# Substitutions in a Minibinder Against a Bacterial DNA-Binding Response Regulator

The target was a bacterial DNA-binding response regulator.

Target sequence: MRVLLVEDDLMIGETLTEALQDEAYTADWVKDGKHAILAIETQAYDLILLDLGLPEIDGMGVLKTIRNSKLETPVLILTARDALNDRIKGLDAGADDYVIKPFELGELLARMRVLIRRSQGKAENLLTVGNLSLDTANKRVMLSGKTVIDVTAKEFMLLTTFMLSPDKVLSKNQLEDSLYGWGMEVESNAIEFLIYNLRKKLGHQTIKNVRGLGWYITQQMDDEGHA

Starting binder sequence: MKEEFKKFIKKFRKLLKKLEKYAKKILEAMRKGDDGDDETIATLMWLFILALERMRRAIRRFIHRVRRRIREERERRQ

In silico complex, binder last:
């Protein structure tokens, strides 16, 4: 899941970026409205975290630009502005929710999950494809409903990307865009290595290759021969 | 394995450094008295609490991983 953080404070921005990465998000961080607009024009995001108190361009101006571009990407406002009028203006301008600084990390993450899930048309924190289940709230991978499988953050992100689009072939570039933000080093075989490790952990037939096109996850019965 | 322990220790040390950084900045801002911006001090304390929550989450994940691996190794021995 790829998130844009628009925050001008260097310490807040660094802290939130690292906290989002801890939680298996791909986080791009920009420090002003101009770079926020550029980022949105060049990259698809699953969620935008927008500080209202940006220098030079008000966060309200960024929000209006996003909605005038007819983007439906969910927007969560981060604000120190707890006055009722400021919150009403943000919601009227098309923000989906807000959180007031200082906030708890758990609150931020819960609100993020709600907005992302709503935009995907899902009501639950659980993704299921065949015998494989992901608990997106607890970052857990379960096989056959009971066996918890240890995965790295990148492996979880890759598996989530596949399970949001079951039976759809995803190219190497699409997978890289989901897992690696701006300025992150991407080794030429990083995706292939992650897929190899996931196959080793989940079963060789869990992720299938389409030569020259990419990979996909499939609803495949276990070896118990379930009809 | 020892690799998972090494990764946890590296992350734990990084978070400890951030906690120390914020504590130093809080103390520095407090020494300025009323000229120290109360909003700045509140922000630094907030960042300190966020770093603590990150550490708590990291520790919890590590404990769950270790407990699960111990259980799985016992089951493999039958």

All structures and effects on binding described here were computed, and none has been tested by experiment.

## Variant 1. Position 22

The starting design served as the template, the design on which substitutions were made and against which they were judged. This variant had tryptophan in place of Tyr22, a residue in the binder's first helix that hydrogen-bonded to target Thr15.

Predicted binding held steady. Trp22 gave up the hydrogen bond and packed against target Met11, so the new nonpolar contact may have offset the lost polar one. The template was kept.

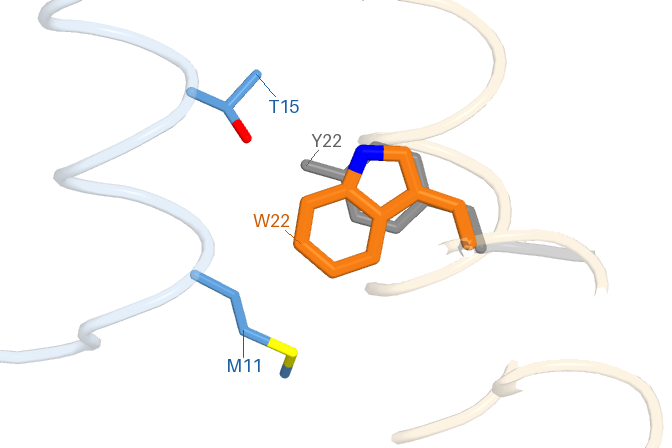
Tryptophan in place of binder Tyr22 near target Met11 and Thr15, with the old side chain gray, the new one orange and target residues blue. Throughout, dashed lines are the polar contacts of just the one model drawn; the description keeps to bonds found in a majority of the models.

## Variant 2. Positions 22, 54 and 68

The binder received proline in place of Tyr22, tyrosine in place of Arg54 and isoleucine in place of Arg68. Tyr22 had hydrogen-bonded to target Thr15. In the second helix, Arg54 had lain against target Glu18 and Ala19 and formed salt bridges with Glu18 and Asp22, while Arg68 had touched target Val148 and paired with Asp150.

Relative to the template, this variant was predicted to bind far worse, and it was discarded. The complex could not be modeled reliably. Proline tends to break helices, and neither tyrosine nor isoleucine can supply a salt bridge, so any of the substitutions could have contributed.

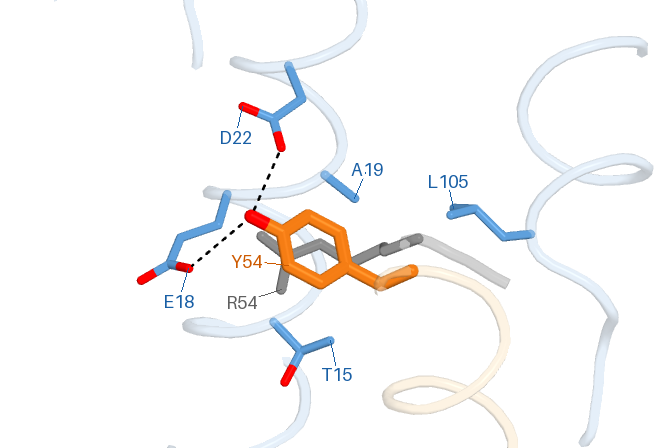
Tyrosine in place of binder Arg54, with target Thr15, Glu18, Ala19, Asp22 and Leu105.

## Variant 3. Position 43

This variant had lysine in place of Thr43, which sat early in the binder's second helix and packed against target Ile12.

For this substitution, computed binding to the target was higher. Lys43 kept the Ile12 contact and also reached target Asp9, forming a salt bridge. Lysine probably suited the site because its hydrocarbon stem could rest on a nonpolar residue while its charged tip met an acidic one. The variant became the template.

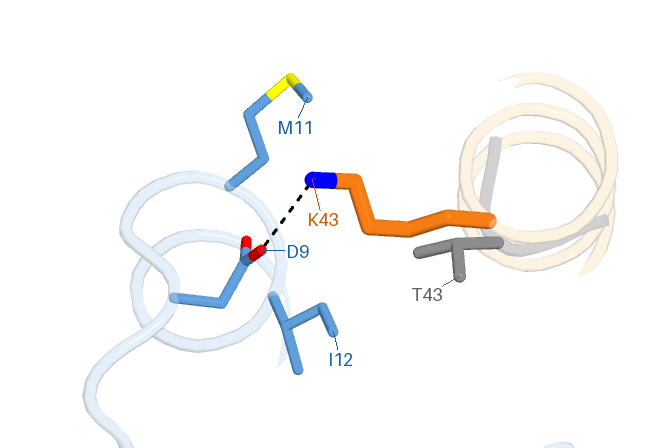
Lysine in place of binder Thr43, with target Asp9, Met11 and Ile12.

## Variant 4. Positions 21, 53 and 54

The substitutions were methionine in place of Lys21, arginine in place of Glu53 and tyrosine in place of Arg54. In the template, Lys21 only grazed target Glu14, Glu53 packed against target Leu105, and Arg54 lay over target Ala19 and paired with Glu18 and Asp22.

The predicted affinity came out far behind that of the template, which was retained. No dependable binding arrangement emerged. Tyrosine at position 54 was shared with variant 2, which cast suspicion on the loss of arginine beside the target's acidic residues, although neither variant tested it alone.

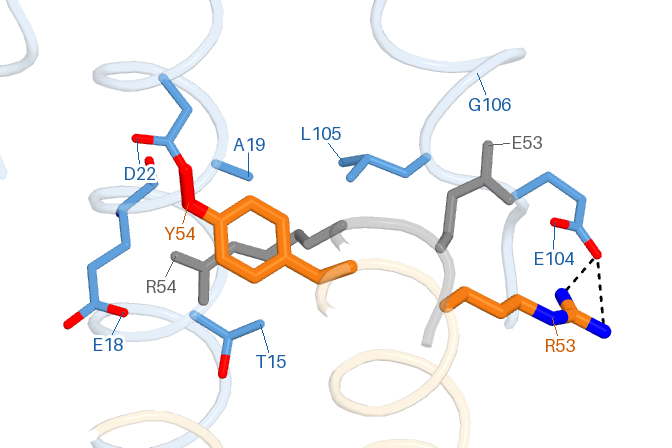
Tyrosine in place of binder Arg54 and arginine in place of Glu53, with target residues including Glu18, Asp22, Glu104 and Leu105.

## Variant 5. Positions 11, 18, 44 and 57

This variant carried arginine in place of both Lys11 and Lys18, alanine in place of Leu44 and glycine in place of Arg57. In the first helix, Lys11 had paired with target Asp22, and Lys18 with target Glu14 and Glu18. In the second, Leu44 had packed against target Met11, and Arg57 had paired with target Glu23 while lying near the like-charged Arg113.

Modeled binding deteriorated sharply, and the template stayed. The new arginines preserved the lysines' salt bridges, but Ala44 and Gly57 made no lasting contact. The binder also shifted, so that its Glu53 hydrogen-bonded to the backbone of target Leu105 but approached the like-charged Glu104. The shortened side chains were the likelier cause, and glycine may also have loosened the helix.

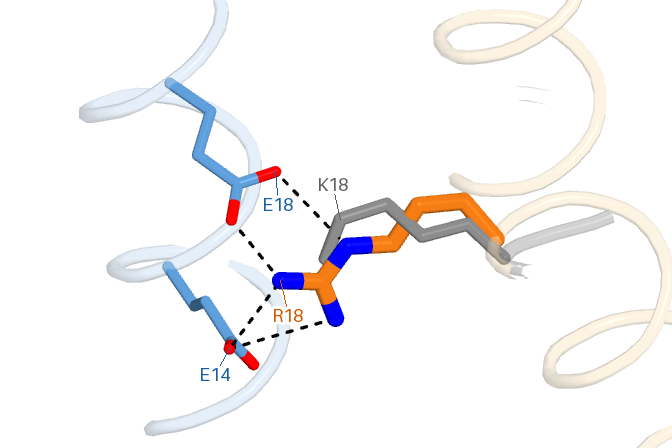
Arginine in place of binder Lys18 beside target Glu14 and Glu18, with the old binder superimposed on the new pose.

## Variant 6. Positions 49, 51, 72 and 77

The second helix received arginine in place of Ile49, threonine in place of Ala51, arginine in place of Glu72 and asparagine in place of Arg77. Glu72 had brushed target Val148, and the others had no persistent contact.

Relative to the template, the variant was expected to bind better. Arg49 formed a salt bridge with target Glu104, and Arg72 with target Asp150. Thr51 lightly touched target Thr15, and Asn77 remained out of contact. Placing positive charge near unused or accessible acidic groups plausibly explained the gain, though no substitution was isolated. All four were carried into the new template.

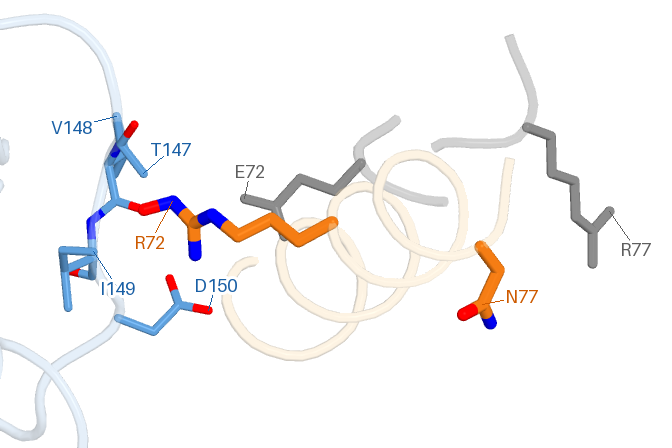
Arginine in place of binder Glu72 and asparagine in place of Arg77, with target Thr147, Val148, Ile149 and Asp150.

## Variant 7. Position 53

This variant had glutamine in place of Glu53, the binder residue that rested on target Leu105.

For this substitution, predicted binding was essentially steady. Gln53 packed against target Glu104 and Leu105 and hydrogen-bonded to the Leu105 backbone. The binder shifted, bringing its Arg60 and His64 onto target Trp182 and its Arg68 into a salt bridge with target Asp177. These added contacts brought no clear gain, but the result suggested that position 53 did not need a negative charge. The template kept Glu53.

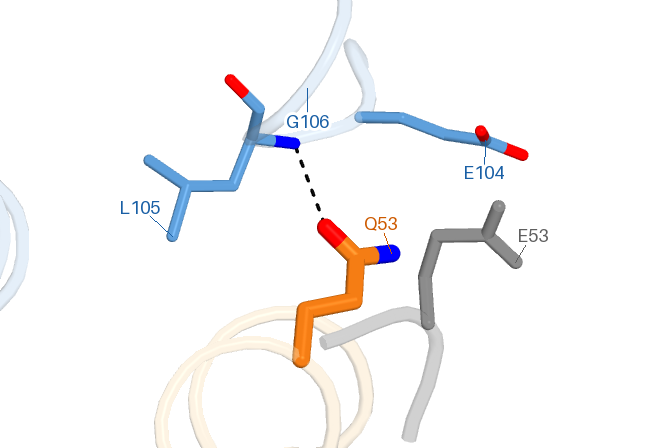
Glutamine in place of binder Glu53, with target Glu104, Leu105 and Gly106.

## Variant 8. Positions 7, 44 and 53

The binder received arginine in place of Lys7, histidine in place of Leu44 and leucine in place of Glu53. Lys7, in the first helix, had no stable partner, whereas Leu44 packed against target Met11 and Glu53 against target Leu105.

The computed affinity came out well behind the template's, and the variant was set aside. His44 and Leu53 kept their predecessors' partners, Arg7 grazed target Thr152, and binder Lys21 gained contact with target Met11. The contacts alone did not explain so large a loss. Polar histidine may have matched methionine poorly, or branched leucine may have fitted position 53 less well than glutamate or glutamine.

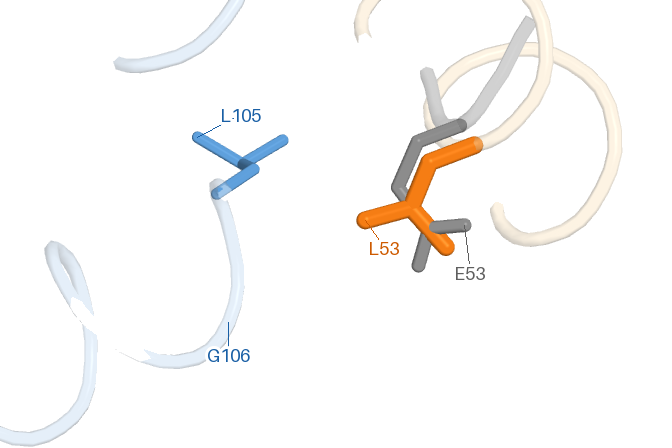
Leucine in place of binder Glu53, with target Leu105 and Gly106.

## Variant 9. Positions 25, 44, 53 and 69

The substitutions were serine in place of Lys25, tryptophan in place of Leu44, leucine in place of Glu53 and lysine in place of Arg69. Leu44 had packed against target Met11, which Lys25 touched only lightly from the first helix. Glu53 had rested on target Leu105, and Arg69 had skimmed target Asp150.

Predicted binding deteriorated greatly, with no trustworthy model of the complex, and the template stood. Tryptophan may have been too bulky beside target Met11. However, this variant, like variant 8, combined the loss of Leu44 with leucine at position 53, so their effects could not be separated.

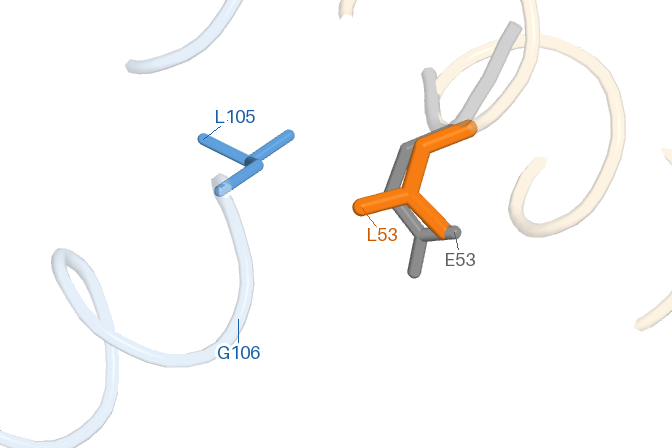
Leucine in place of binder Glu53 near target Leu105 and Gly106, with the variant superimposed on the earlier design's pose.

## Variant 10. Position 64

This variant had arginine in place of His64, a second-helix residue with no regular target contact in the template.

Relative to the template, it was predicted to bind about the same. Arg64 found no partner either, suggesting that extra positive charge did little unless it met an acidic group. His64 was retained.

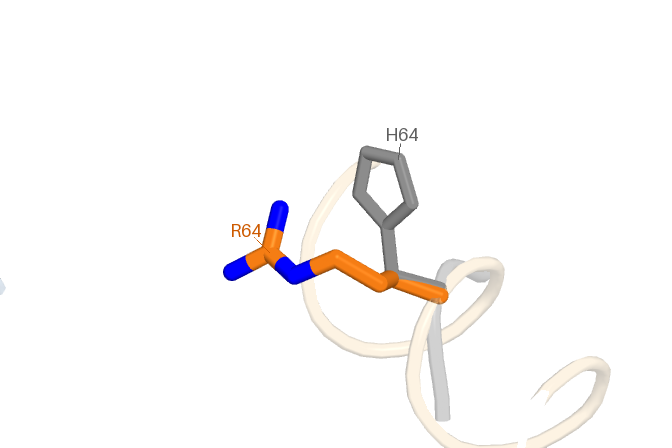
Arginine in place of binder His64, with the old binder superimposed on the new pose and no target residue near enough to be drawn.

## Variant 11. Positions 3, 18 and 65

The binder carried valine in place of Glu3, histidine in place of Lys18 and tyrosine in place of Arg65. Glu3, near the amino terminus, had no lasting contact. Lys18 had formed salt bridges with target Glu14 and Glu18, and Arg65 had lain against target Asp150.

For this combination, modeled binding was roughly steady, and the template was unchanged. His18 hydrogen-bonded to target Glu18, while Val3 and Tyr65 made no persistent contact. The Lys18 salt bridges thus appeared dispensable here, perhaps because the hydrogen bond partly replaced them.

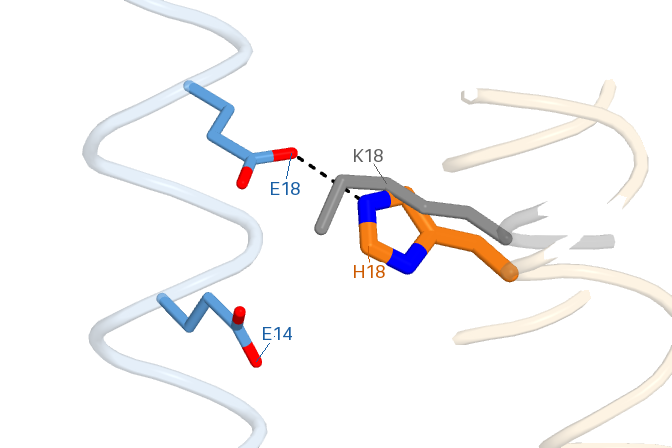
Histidine in place of binder Lys18, with target Glu14 and Glu18.

## Variant 12. Positions 3, 46, 50 and 54

This variant had leucine in place of Glu3, aspartate in place of Trp46, tyrosine in place of Leu50 and leucine in place of Arg54. Glu3 lay outside the interface. In the second helix, Trp46 had packed against target Ile12, Lys101, Pro102 and Phe103 and hydrogen-bonded to the Phe103 backbone. Leu50 had touched target Thr15 and Leu105, and Arg54 had paired with target Glu18 and Asp22.

The predicted affinity came out far behind, and the template was kept. The binder had no convincing placement on the target. A small charged residue had replaced a large ring on a mostly nonpolar patch, position 50 had grown bulkier, and position 54 had lost its charge. Any of these could have disrupted the fit.

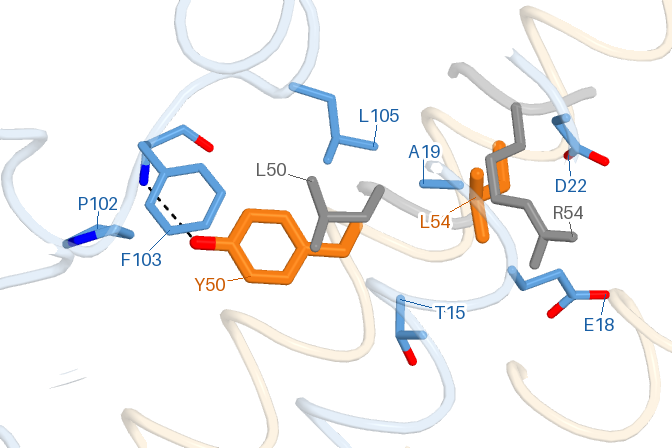
Leucine in place of binder Arg54 and tyrosine in place of Leu50, with target residues including Thr15, Glu18, Asp22, Phe103 and Leu105.

## Variant 13. Positions 14, 18, 46 and 72

The substitutions were histidine in place of both Lys14 and Lys18, glutamine in place of Trp46 and valine in place of Arg72. Lys14, in the first helix, had grazed target Glu18, and Lys18 had paired with target Glu14 and Glu18. Trp46 had spanned target Ile12 and Lys101 through Phe103, and Arg72 had paired with target Asp150.

Computed binding deteriorated, so the template remained. Gln46 still touched target Pro102 and Phe103 but lost Ile12, Lys101 and the backbone hydrogen bond, while binder Leu50 gained contact with Phe103. His14 hydrogen-bonded to target Glu18, His18 kept only faint contacts, and Val72 lost the salt bridge. Because His18 had been tolerated in variant 11, the losses at positions 46 and 72 seemed the likelier causes.

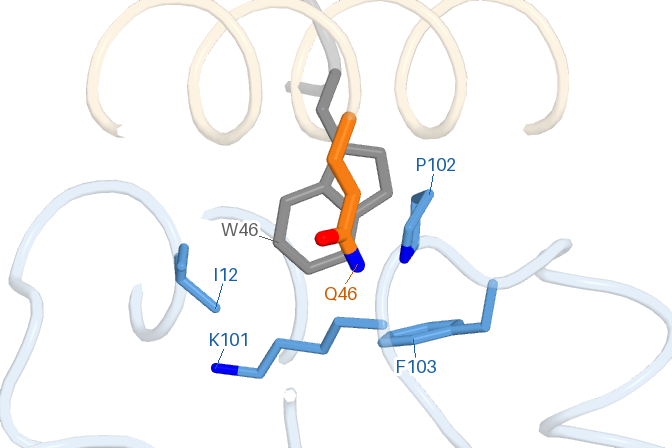
Glutamine in place of binder Trp46, with target Ile12, Lys101, Pro102 and Phe103.

## Variant 14. Positions 22, 65 and 67

The binder received phenylalanine in place of Tyr22, glutamine in place of Arg65 and lysine in place of Arg67. In the template, Tyr22 packed against target Met11 and hydrogen-bonded to Thr15, Arg65 lay against target Asp150, and Arg67 had no consistent partner.

Relative to the template, the variant was predicted to bind better, and it became the new template. Phe22 only brushed target Met11 and Thr15, and neither Gln65 nor Lys67 held a contact, so the contacts did not account for the gain. As in variant 1, the tyrosine hydrogen bond appeared unnecessary.

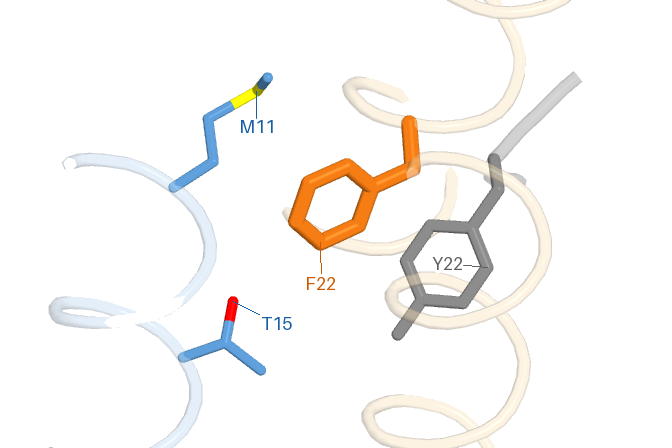
Phenylalanine in place of binder Tyr22, with target Met11 and Thr15.

## Variant 15. Position 34

This variant had valine in place of Asp34, which lay in the loop between the binder's helices without steady target contact.

For this substitution, predicted binding was about the same. Val34 also stayed clear of the target, which probably explained why the change in charge mattered little. Asp34 was retained.

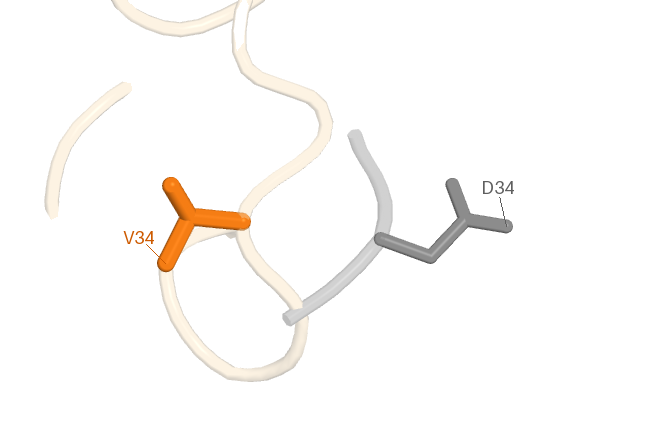
Valine in place of binder Asp34, with the old binder superimposed on the new pose and no target residue near enough to be drawn.

## The Final Design and the Target's Preferences

The best design was variant 14, which combined Phe22, Lys43, Arg49, Thr51, Gln65, Lys67, Arg72 and Asn77. It was predicted to bind far better than the starting design, and its interface was modeled with confidence.

Final binder sequence: MKEEFKKFIKKFRKLLKKLEKFAKKILEAMRKGDDGDDETIAKLMWLFRLTLERMRRAIRRFIHQVKRRIRRERERNQ

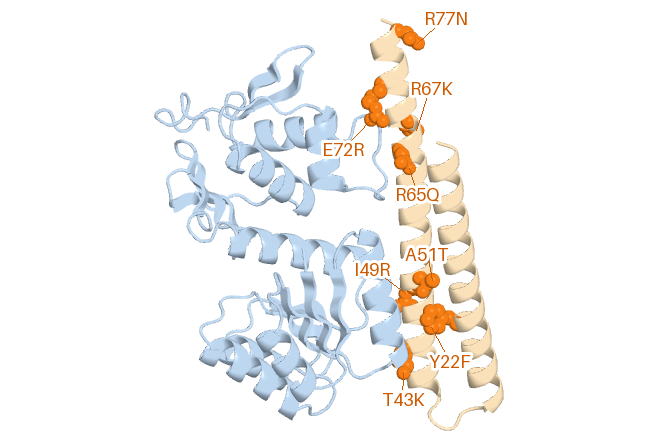
The final complex, with the target pale blue, the binder pale orange and side chains that differ from the start shown as orange spheres.

The predictions favored a nonpolar core on the binder's second helix: leucines at positions 44, 47 and 50 against target Met11, Ile12, Thr15 and Leu105, and tryptophan at 46 against Ile12 and Lys101 through Phe103. Leu47 was never varied, so its role rested on contacts alone. Position 53, beside target Leu105, accepted glutamate or glutamine.

Around this core, the predictions favored long, positive side chains facing the target's acidic residues. Binder Lys43 paired with Asp9 and was the only substitution to improve predicted binding by itself. Arg54 paired with target Glu18 and Asp22, and Arg57 and Arg61 with Glu23, with Arg61 also resting on Trp182. Binder Lys11 and Lys18 added salt bridges, although position 18 tolerated histidine. Arg49 and Arg72 arrived with a predicted gain, but their salt bridges were not among the final model's main contacts. Position 22 accommodated each aromatic ring tried.

The predictions disfavored variants that replaced Leu44, Trp46 or Arg54, put leucine at position 53, or introduced proline or glycine into a helix, though each was tested only alongside other substitutions. Single changes out of the target's reach, at positions 34 and 64, offered no predicted benefit.